# Side-chain swaps in a minibinder against toxin ParE1/3/4

The target is toxin ParE1/3/4: MTSIVRRPRAEKDLVEIWAYIAQDDVRAAGLVDQIQAKLVLVADRPLIGRARPELAEALRSIAVGNYVLFYQPTPAGIDLVRIRSRYLDLDASDFVP

The starting binder is: NKEIEEFEETIEALEKKMKEVAKYARRKTGGSKKGKRELKILLKNANKFKASLKKQISMLENQ

The two are predicted to dock like this:
């Protein structure tokens, strides 16, 4: 059985994405399910994402829609670190606790 | 605990938005069958997020 641990910042990111969709138009509701499906996939196969050592040690990323999931592989699966819009500039401070 | 506070704040924000969406469901969906289905998906996922957040708080409290 694989494990997905979501850090507090990632949980907040998920809720903010949900809230954005709920405010604008519910027709994008499927993106929430797509994010969850992608998380299951990468927890099972953690190395399919792109390595992002320039942002944080062991950090990997994978896109879903207009968002990027940032995660770190663990022995049991992954830790989800952040979810950010793919159009935002990023630096290492976005991935500290 | 800072992490617990962050999870609790996230739950509060989520619950506020859930109440707003439920209260104005007709405006959000335009009254369509497809819109109602998408709203149902959003609310289902919100409840799953809330359950996950509460579980994480419980795990931290038991450390």
């Amino acid at each position: 059985m694989t494990s997905i641990v979501r850090r507090p910042r990632a949980e907040k990111d998920l809720v903010e994405i949900w809230a954005y969709i709920a405010q604008d138009d519910v027709r994008a509701a499927g993106l929430v399910d797509q994010i969850q499906a992608k998380l299951v996939l990468v927890a099972d196969r953690p190395l399919i994402g792109r390595a992002r050592p320039e942002l944080a040690e062991a950090l990997r990323s994978i896109a879903v829609g207009n968002y990027v999931l940032f995660y770190q592989p663990t022995p049991a699966g992954i830790d989800l670190v952040r979810i950010r819009s793919r159009y935002l500039d990023l630096d290492a401070s976005d991935f500290v606790p | 605990n800072k992490e617990i506070e962050e999870f609790e704040e996230t739950i509060e924000a989520l619950e506020k938005k859930m109440k707003e969406v439920a209260k104005y469901a007709r405006r959000k969906t335009g009254g369509s069958k497809k819109g109602k289905r998408e709203l149902k998906i959003l609310l289902k996922n919100a409840n799953k997020f809330k359950a996950s957040l509460k579980k994480q708080i419980s795990m931290l409290e038991n450390q």

All structures and binding outcomes here are computed predictions, not measurements.

## Mutant 1

How does the binder swap L53H affect the thermodynamic favourability of binding?

Result: It is predicted to go down. Both side chains rest against target E11 from helix 2, so the contacts leave the drop unexplained. L53 stays.

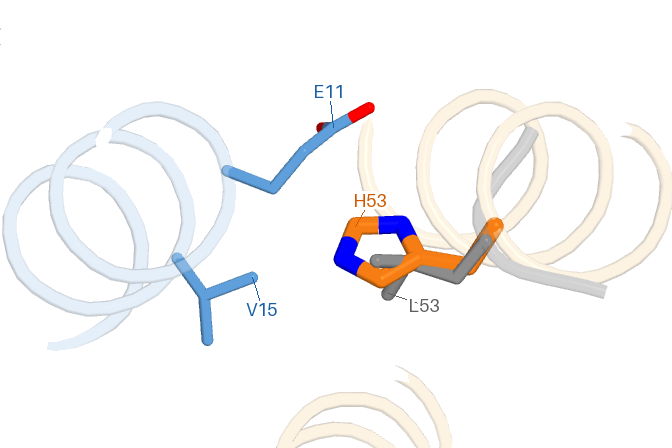
L53H near target E11 and V15, with the old side chain gray, the new one orange and target residues blue. Throughout, dashed lines are the polar contacts of just the one model drawn; some don't hold up in repeat predictions, and the text doesn't count them.

## Mutant 2

Would I41E with N45S disrupt binding?

Result: No, predicted binding improves greatly, and both swaps are kept. On helix 2, position 41 moves from target A29 to V26. Position 45 trades contact with target V32 and a hydrogen bond to D33 for contact with A29 and a hydrogen bond to W18. The binder shifts, bringing its V21 against target W18 and A22. The shorter serine may permit a better fit, though this mutant cannot separate the swaps.

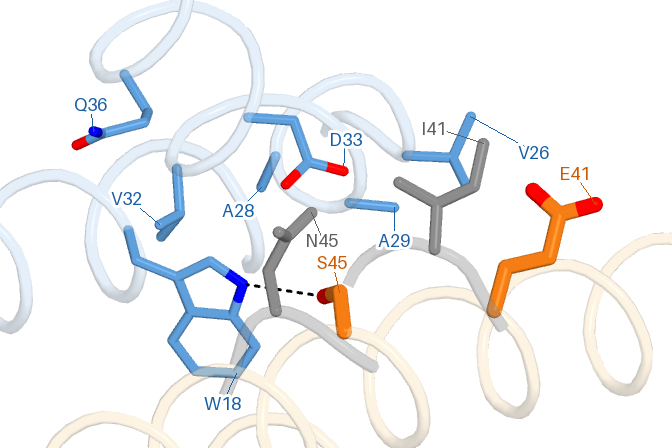
N45S and I41E beside target W18, V26, A29, V32 and D33.

## Mutant 3

True or false: Q56E would outperform the best design so far.

Result: False, it is predicted to bind far worse. Binder Q56, on helix 2, hydrogen-bonds to target E11, whereas the mutant cannot be placed reliably. Glutamate loses the amide's hydrogen-bond donor and probably repels that acidic partner.

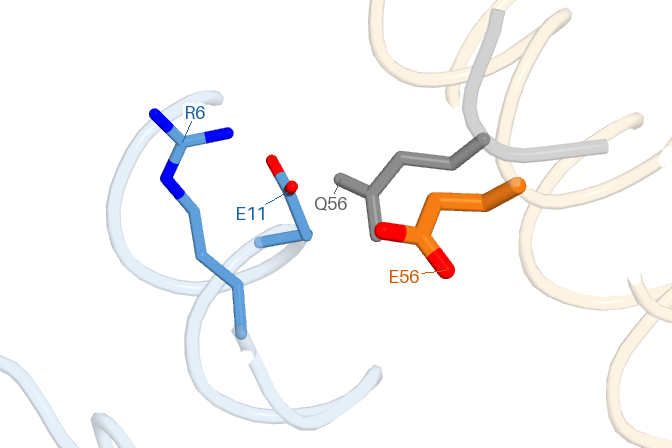
Q56E beside target R6 and E11.

## Mutant 4

What does E6L do to the favourability of binding?

Result: It falls in the prediction. Glutamate and leucine both touch target P8 from helix 1, so the contacts offer no clear cause.

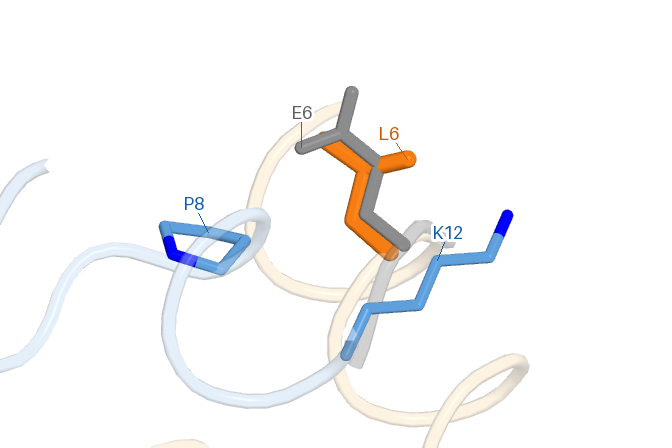
E6L near target P8 and K12.

## Mutant 5

Would E38D, L42F, F49L and L53K together disrupt binding?

Result: Yes, severe disruption is predicted. The original helix 2 residues cover a long stretch of the target: position 38 meets V26; 42 meets A22, V26, A28 and A29; 49 meets L14, V15 and V32; and 53 meets E11. The mutant has no dependable bound arrangement, and no single swap can be blamed from this alone.

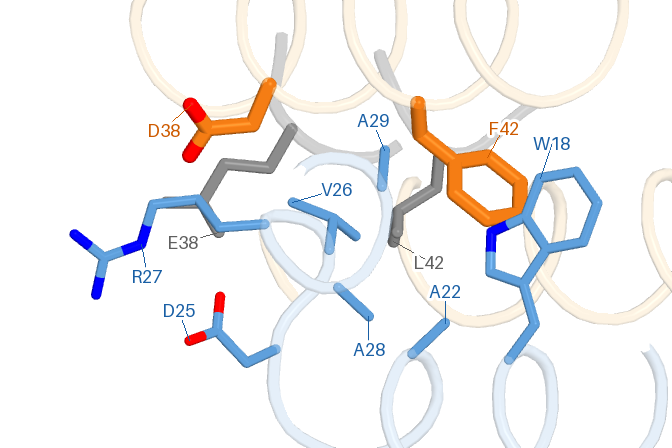
L42F and E38D near target A22, V26, A28 and A29.

## Mutant 6

True or false: E38Y with L42F would beat the best design so far.

Result: False, it is expected to fall far behind. Binder E38 and L42 both touch target V26, and with aromatic rings in their place the binder's position becomes uncertain. Either ring might crowd this patch.

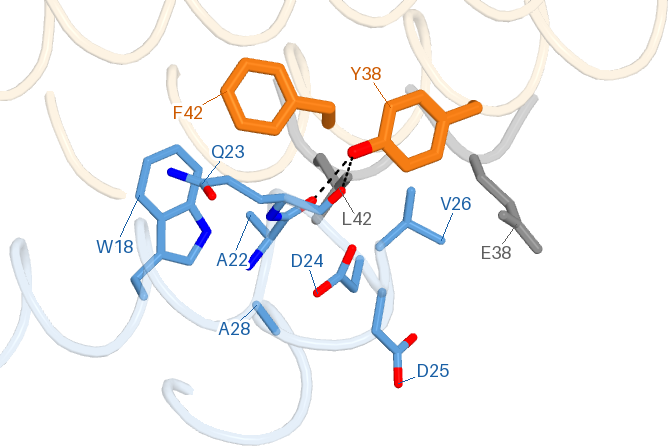
L42F and E38Y around target A22, V26 and A28.

## Mutant 7

How do T10E and Q56D affect the favourability of binding?

Result: The computed favourability drops sharply. Binder T10, on helix 1, lies against target E11 and K12, and binder Q56 hydrogen-bonds to the same E11. No convincing complex emerges after the swaps, plausibly because each puts negative charge near that glutamate.

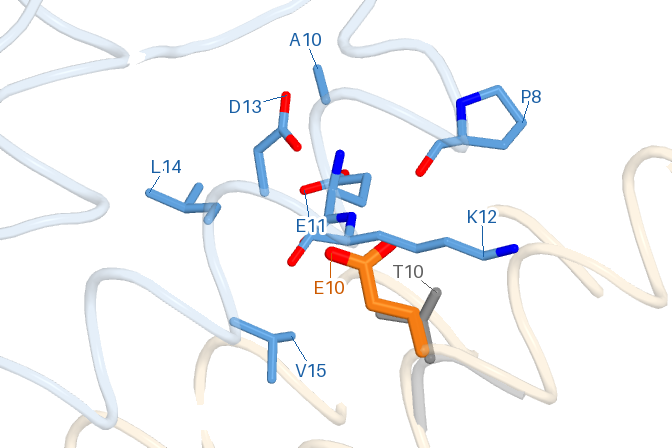
T10E near target E11 and K12, with the mutant laid onto the earlier design's pose.

## Mutant 8

Would E41F disrupt binding?

Result: Yes, modelled binding weakens. Phenylalanine touches target V26 just as glutamate does. The bulky ring may suit the site less well, but the contacts do not show why.

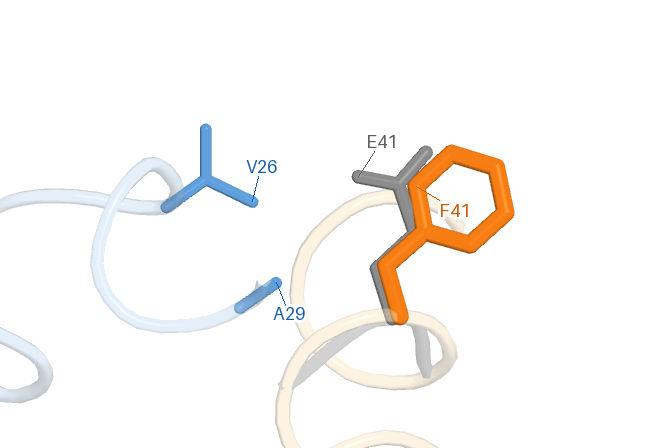
E41F beside target V26 and A29.

## Mutant 9

True or false: E38G would bind better than the best design so far.

Result: False, its predicted binding is much poorer. Glutamate leans on target V26, while glycine only grazes V26 and A29. Binder K28 also loses its salt bridge to target D24, and binder E41 approaches the like-charged target D33. Glycine may loosen helix 2 as well as removing contact surface.

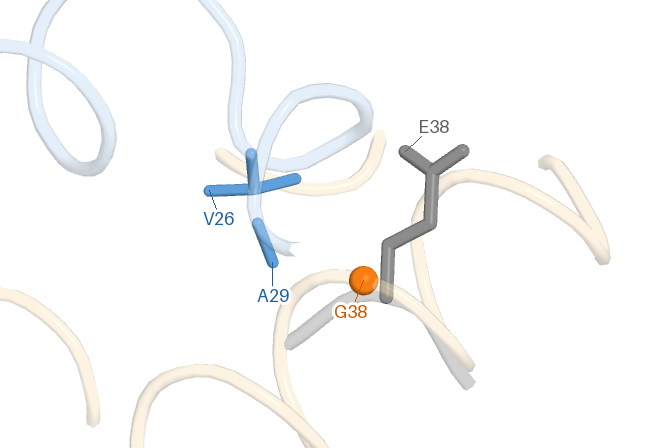
E38G near target V26 and A29, with the old binder laid onto the new pose.

## Mutant 10

How does L42F alone change the favourability of binding?

Result: It is predicted to fall steeply. Leucine nestles among target A22, V26, A28 and A29, while the mutant finds no trustworthy placement. The ring probably does not fit, which could be enough to explain mutants 5 and 6.

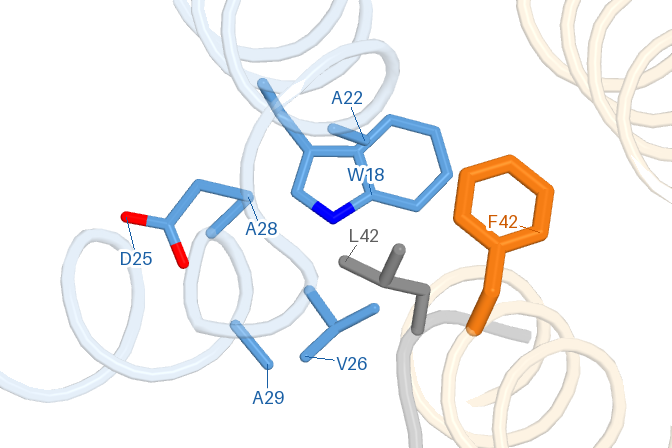
L42F among target W18, A22, V26, A28 and A29.

## Mutant 11

Would K17F disrupt binding?

Result: Yes, badly, according to the prediction. Lysine on helix 1 touches target A19, and the mutant's binding geometry is unresolved. A rigid ring may be harder to accommodate there than a flexible chain.

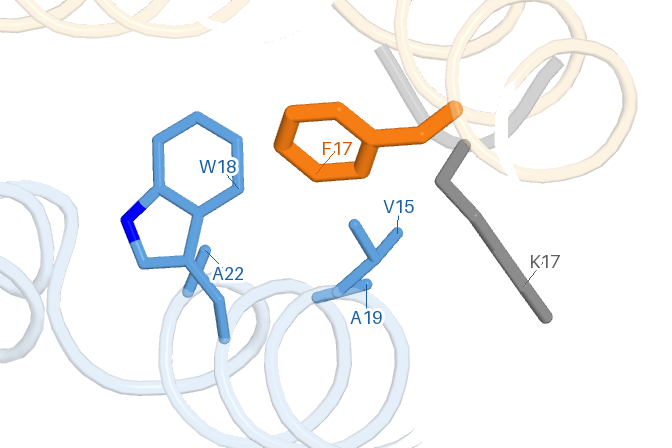
K17F near target V15, W18, A19 and A22.

## Mutant 12

True or false: F49I would outperform the best design so far.

Result: True, it is predicted to bind better, and I49 is kept. This helix 2 position retains target L14 and V32 and exchanges V15 for W18. Binder S52 gains a hydrogen bond to target E11, although binder L42 loses some contact. The smaller, branched side chain may fit this hydrophobic patch more neatly.

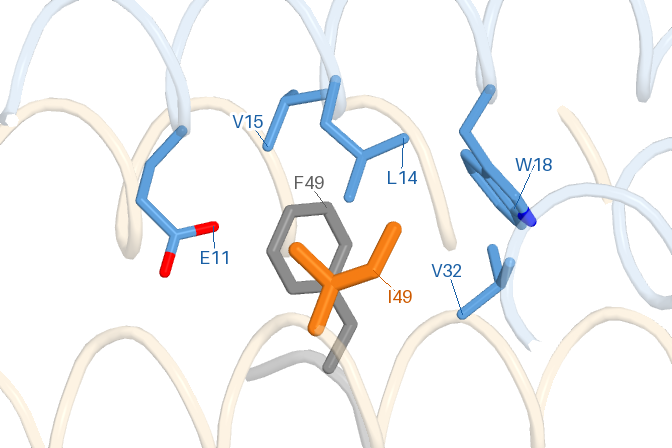
F49I among target L14, V15, W18 and V32.

## Mutant 13

How do F7Y, A13L, A25R and A46G together affect the favourability of binding?

Result: It goes up in the prediction, and all four swaps are carried forward. On helix 1, Y7 keeps the ring's contacts with target R7, P8 and E11 and adds a hydrogen bond to the R6 backbone. Where the alanines make no lasting contact, binder L13 reaches target K12 and V15, and binder R25 hydrogen-bonds to the backbone of target A22 and Q23. On helix 2, G46 largely gives up contact with target W18. The longer reach of helix 1 may explain the gain, but no swap is isolated.

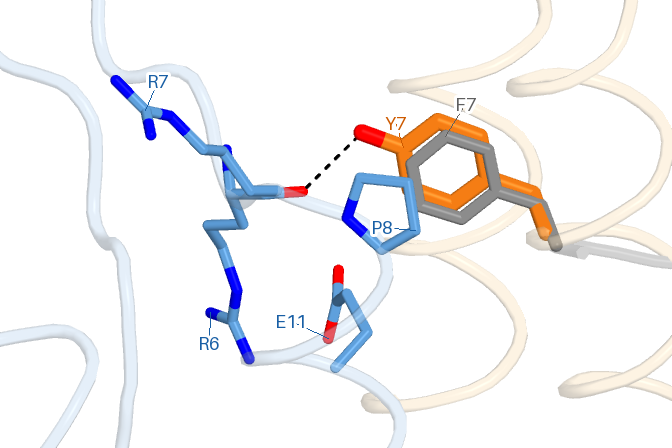
F7Y beside target R6, R7, P8 and E11.

## Mutant 14

Would V21Y with R25S disrupt binding?

Result: Yes, weaker binding is expected. On helix 1, position 21 keeps target A22 but loses W18, and the short serine drops arginine's backbone hydrogen bonds. Binder Y24 also loses its hydrogen bond to target D24. Either swap could be responsible.

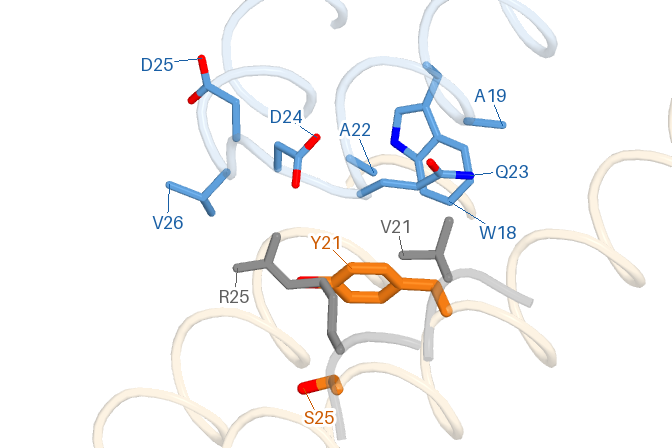
V21Y and R25S near target W18, A22, Q23 and D24.

## Mutant 15

True or false: Q56M would beat the best design so far.

Result: False, the two roughly tie in predicted binding, so Q56 stays. Methionine keeps contact with target V5 and R6 without glutamine's hydrogen bond to the R6 backbone. This suggests that the acidic swaps here suffer more from their charge than from a lost hydrogen bond.

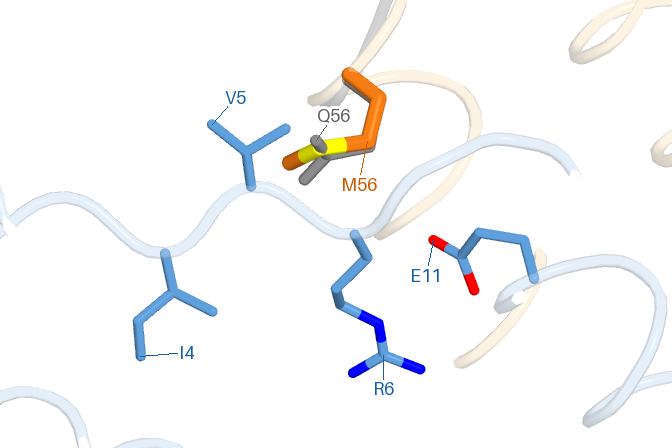
Q56M beside target V5, R6 and E11.

## Mutant 16

What do Y7Q and E41R do to the favourability of binding?

Result: A large decrease is predicted. Binder Q7 still touches target P8 and E11 but loses R7 and the hydrogen bond to the R6 backbone. Binder R41 keeps target V26 but loses A29. Removing the ring is a plausible cause, though the arginine may contribute.

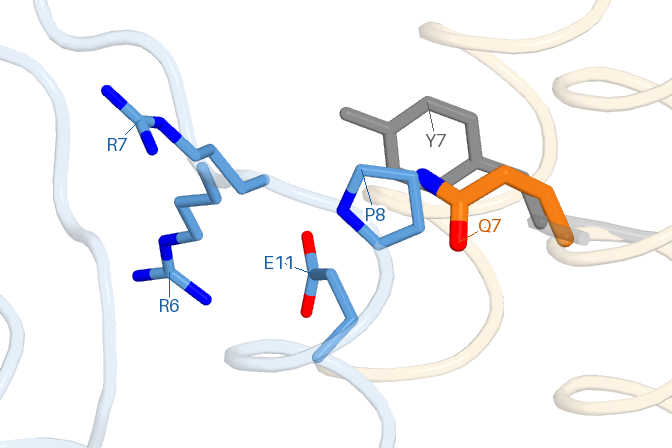
Y7Q beside target R6, R7, P8 and E11.

## Mutant 17

Would E41I disrupt binding?

Result: No, predicted binding looks undisturbed, and E41 stays. Isoleucine keeps contact with target V26 and loses A29. Since restoring the starting residue matters little here, N45S probably accounts for most of the gain in mutant 2.

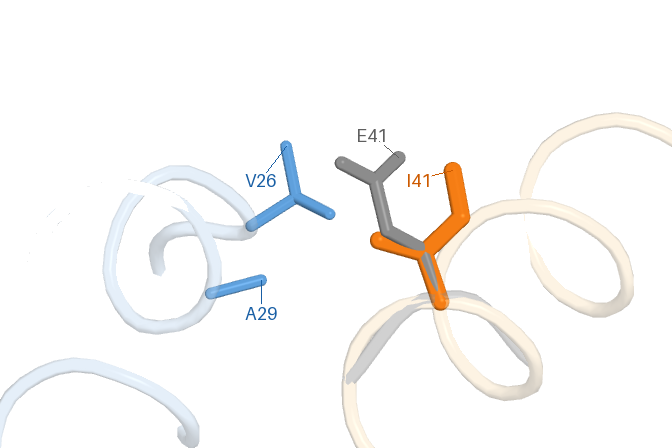
E41I beside target V26 and A29.

## What does this target want from a binder?

The best design overall is mutant 13, predicted to bind far better than the start: NKEIEEYEETIELLEKKMKEVAKYRRRKTGGSKKGKRELKELLKSGNKIKASLKKQISMLENQ

It carries F7Y, A13L, A25R, I41E, N45S, A46G and F49I.

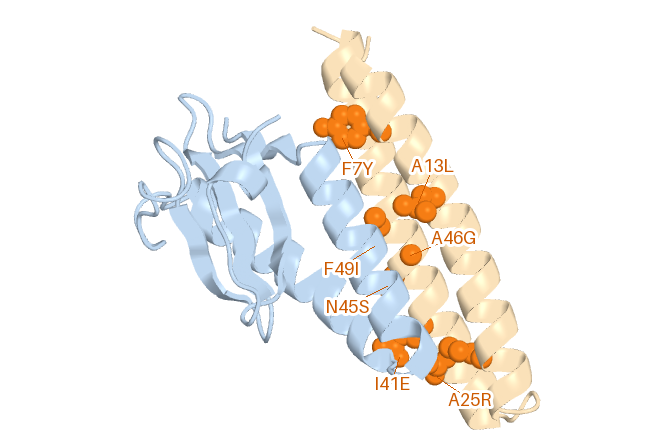
The final complex, with the target pale blue, the binder pale orange and side chains that differ from the start as orange spheres.

The predictions favor two helices that surround target W18 with aliphatic side chains, here binder L14, M18, V21 and I49, while a small serine at 45 hydrogen-bonds to it. Leucine at binder position 42 and isoleucine at 49 each fare better than phenylalanine.

Around that core, the favored design reaches the target backbone with Y7 and R25 and covers target K12 and V15 with L13, although their benefit is seen only as a group. Binder E38 rests on target V26, and binder K28 and K48 form salt bridges with target D24 and D33, respectively. Binder position 56 accepts neutral glutamine or methionine, and 41 accepts glutamate or isoleucine.

On the binder, the predictions disfavor an acid at 56 near target E11, phenylalanine at 17, 41 or 42, glycine at 38, histidine at 53 and leucine at 6.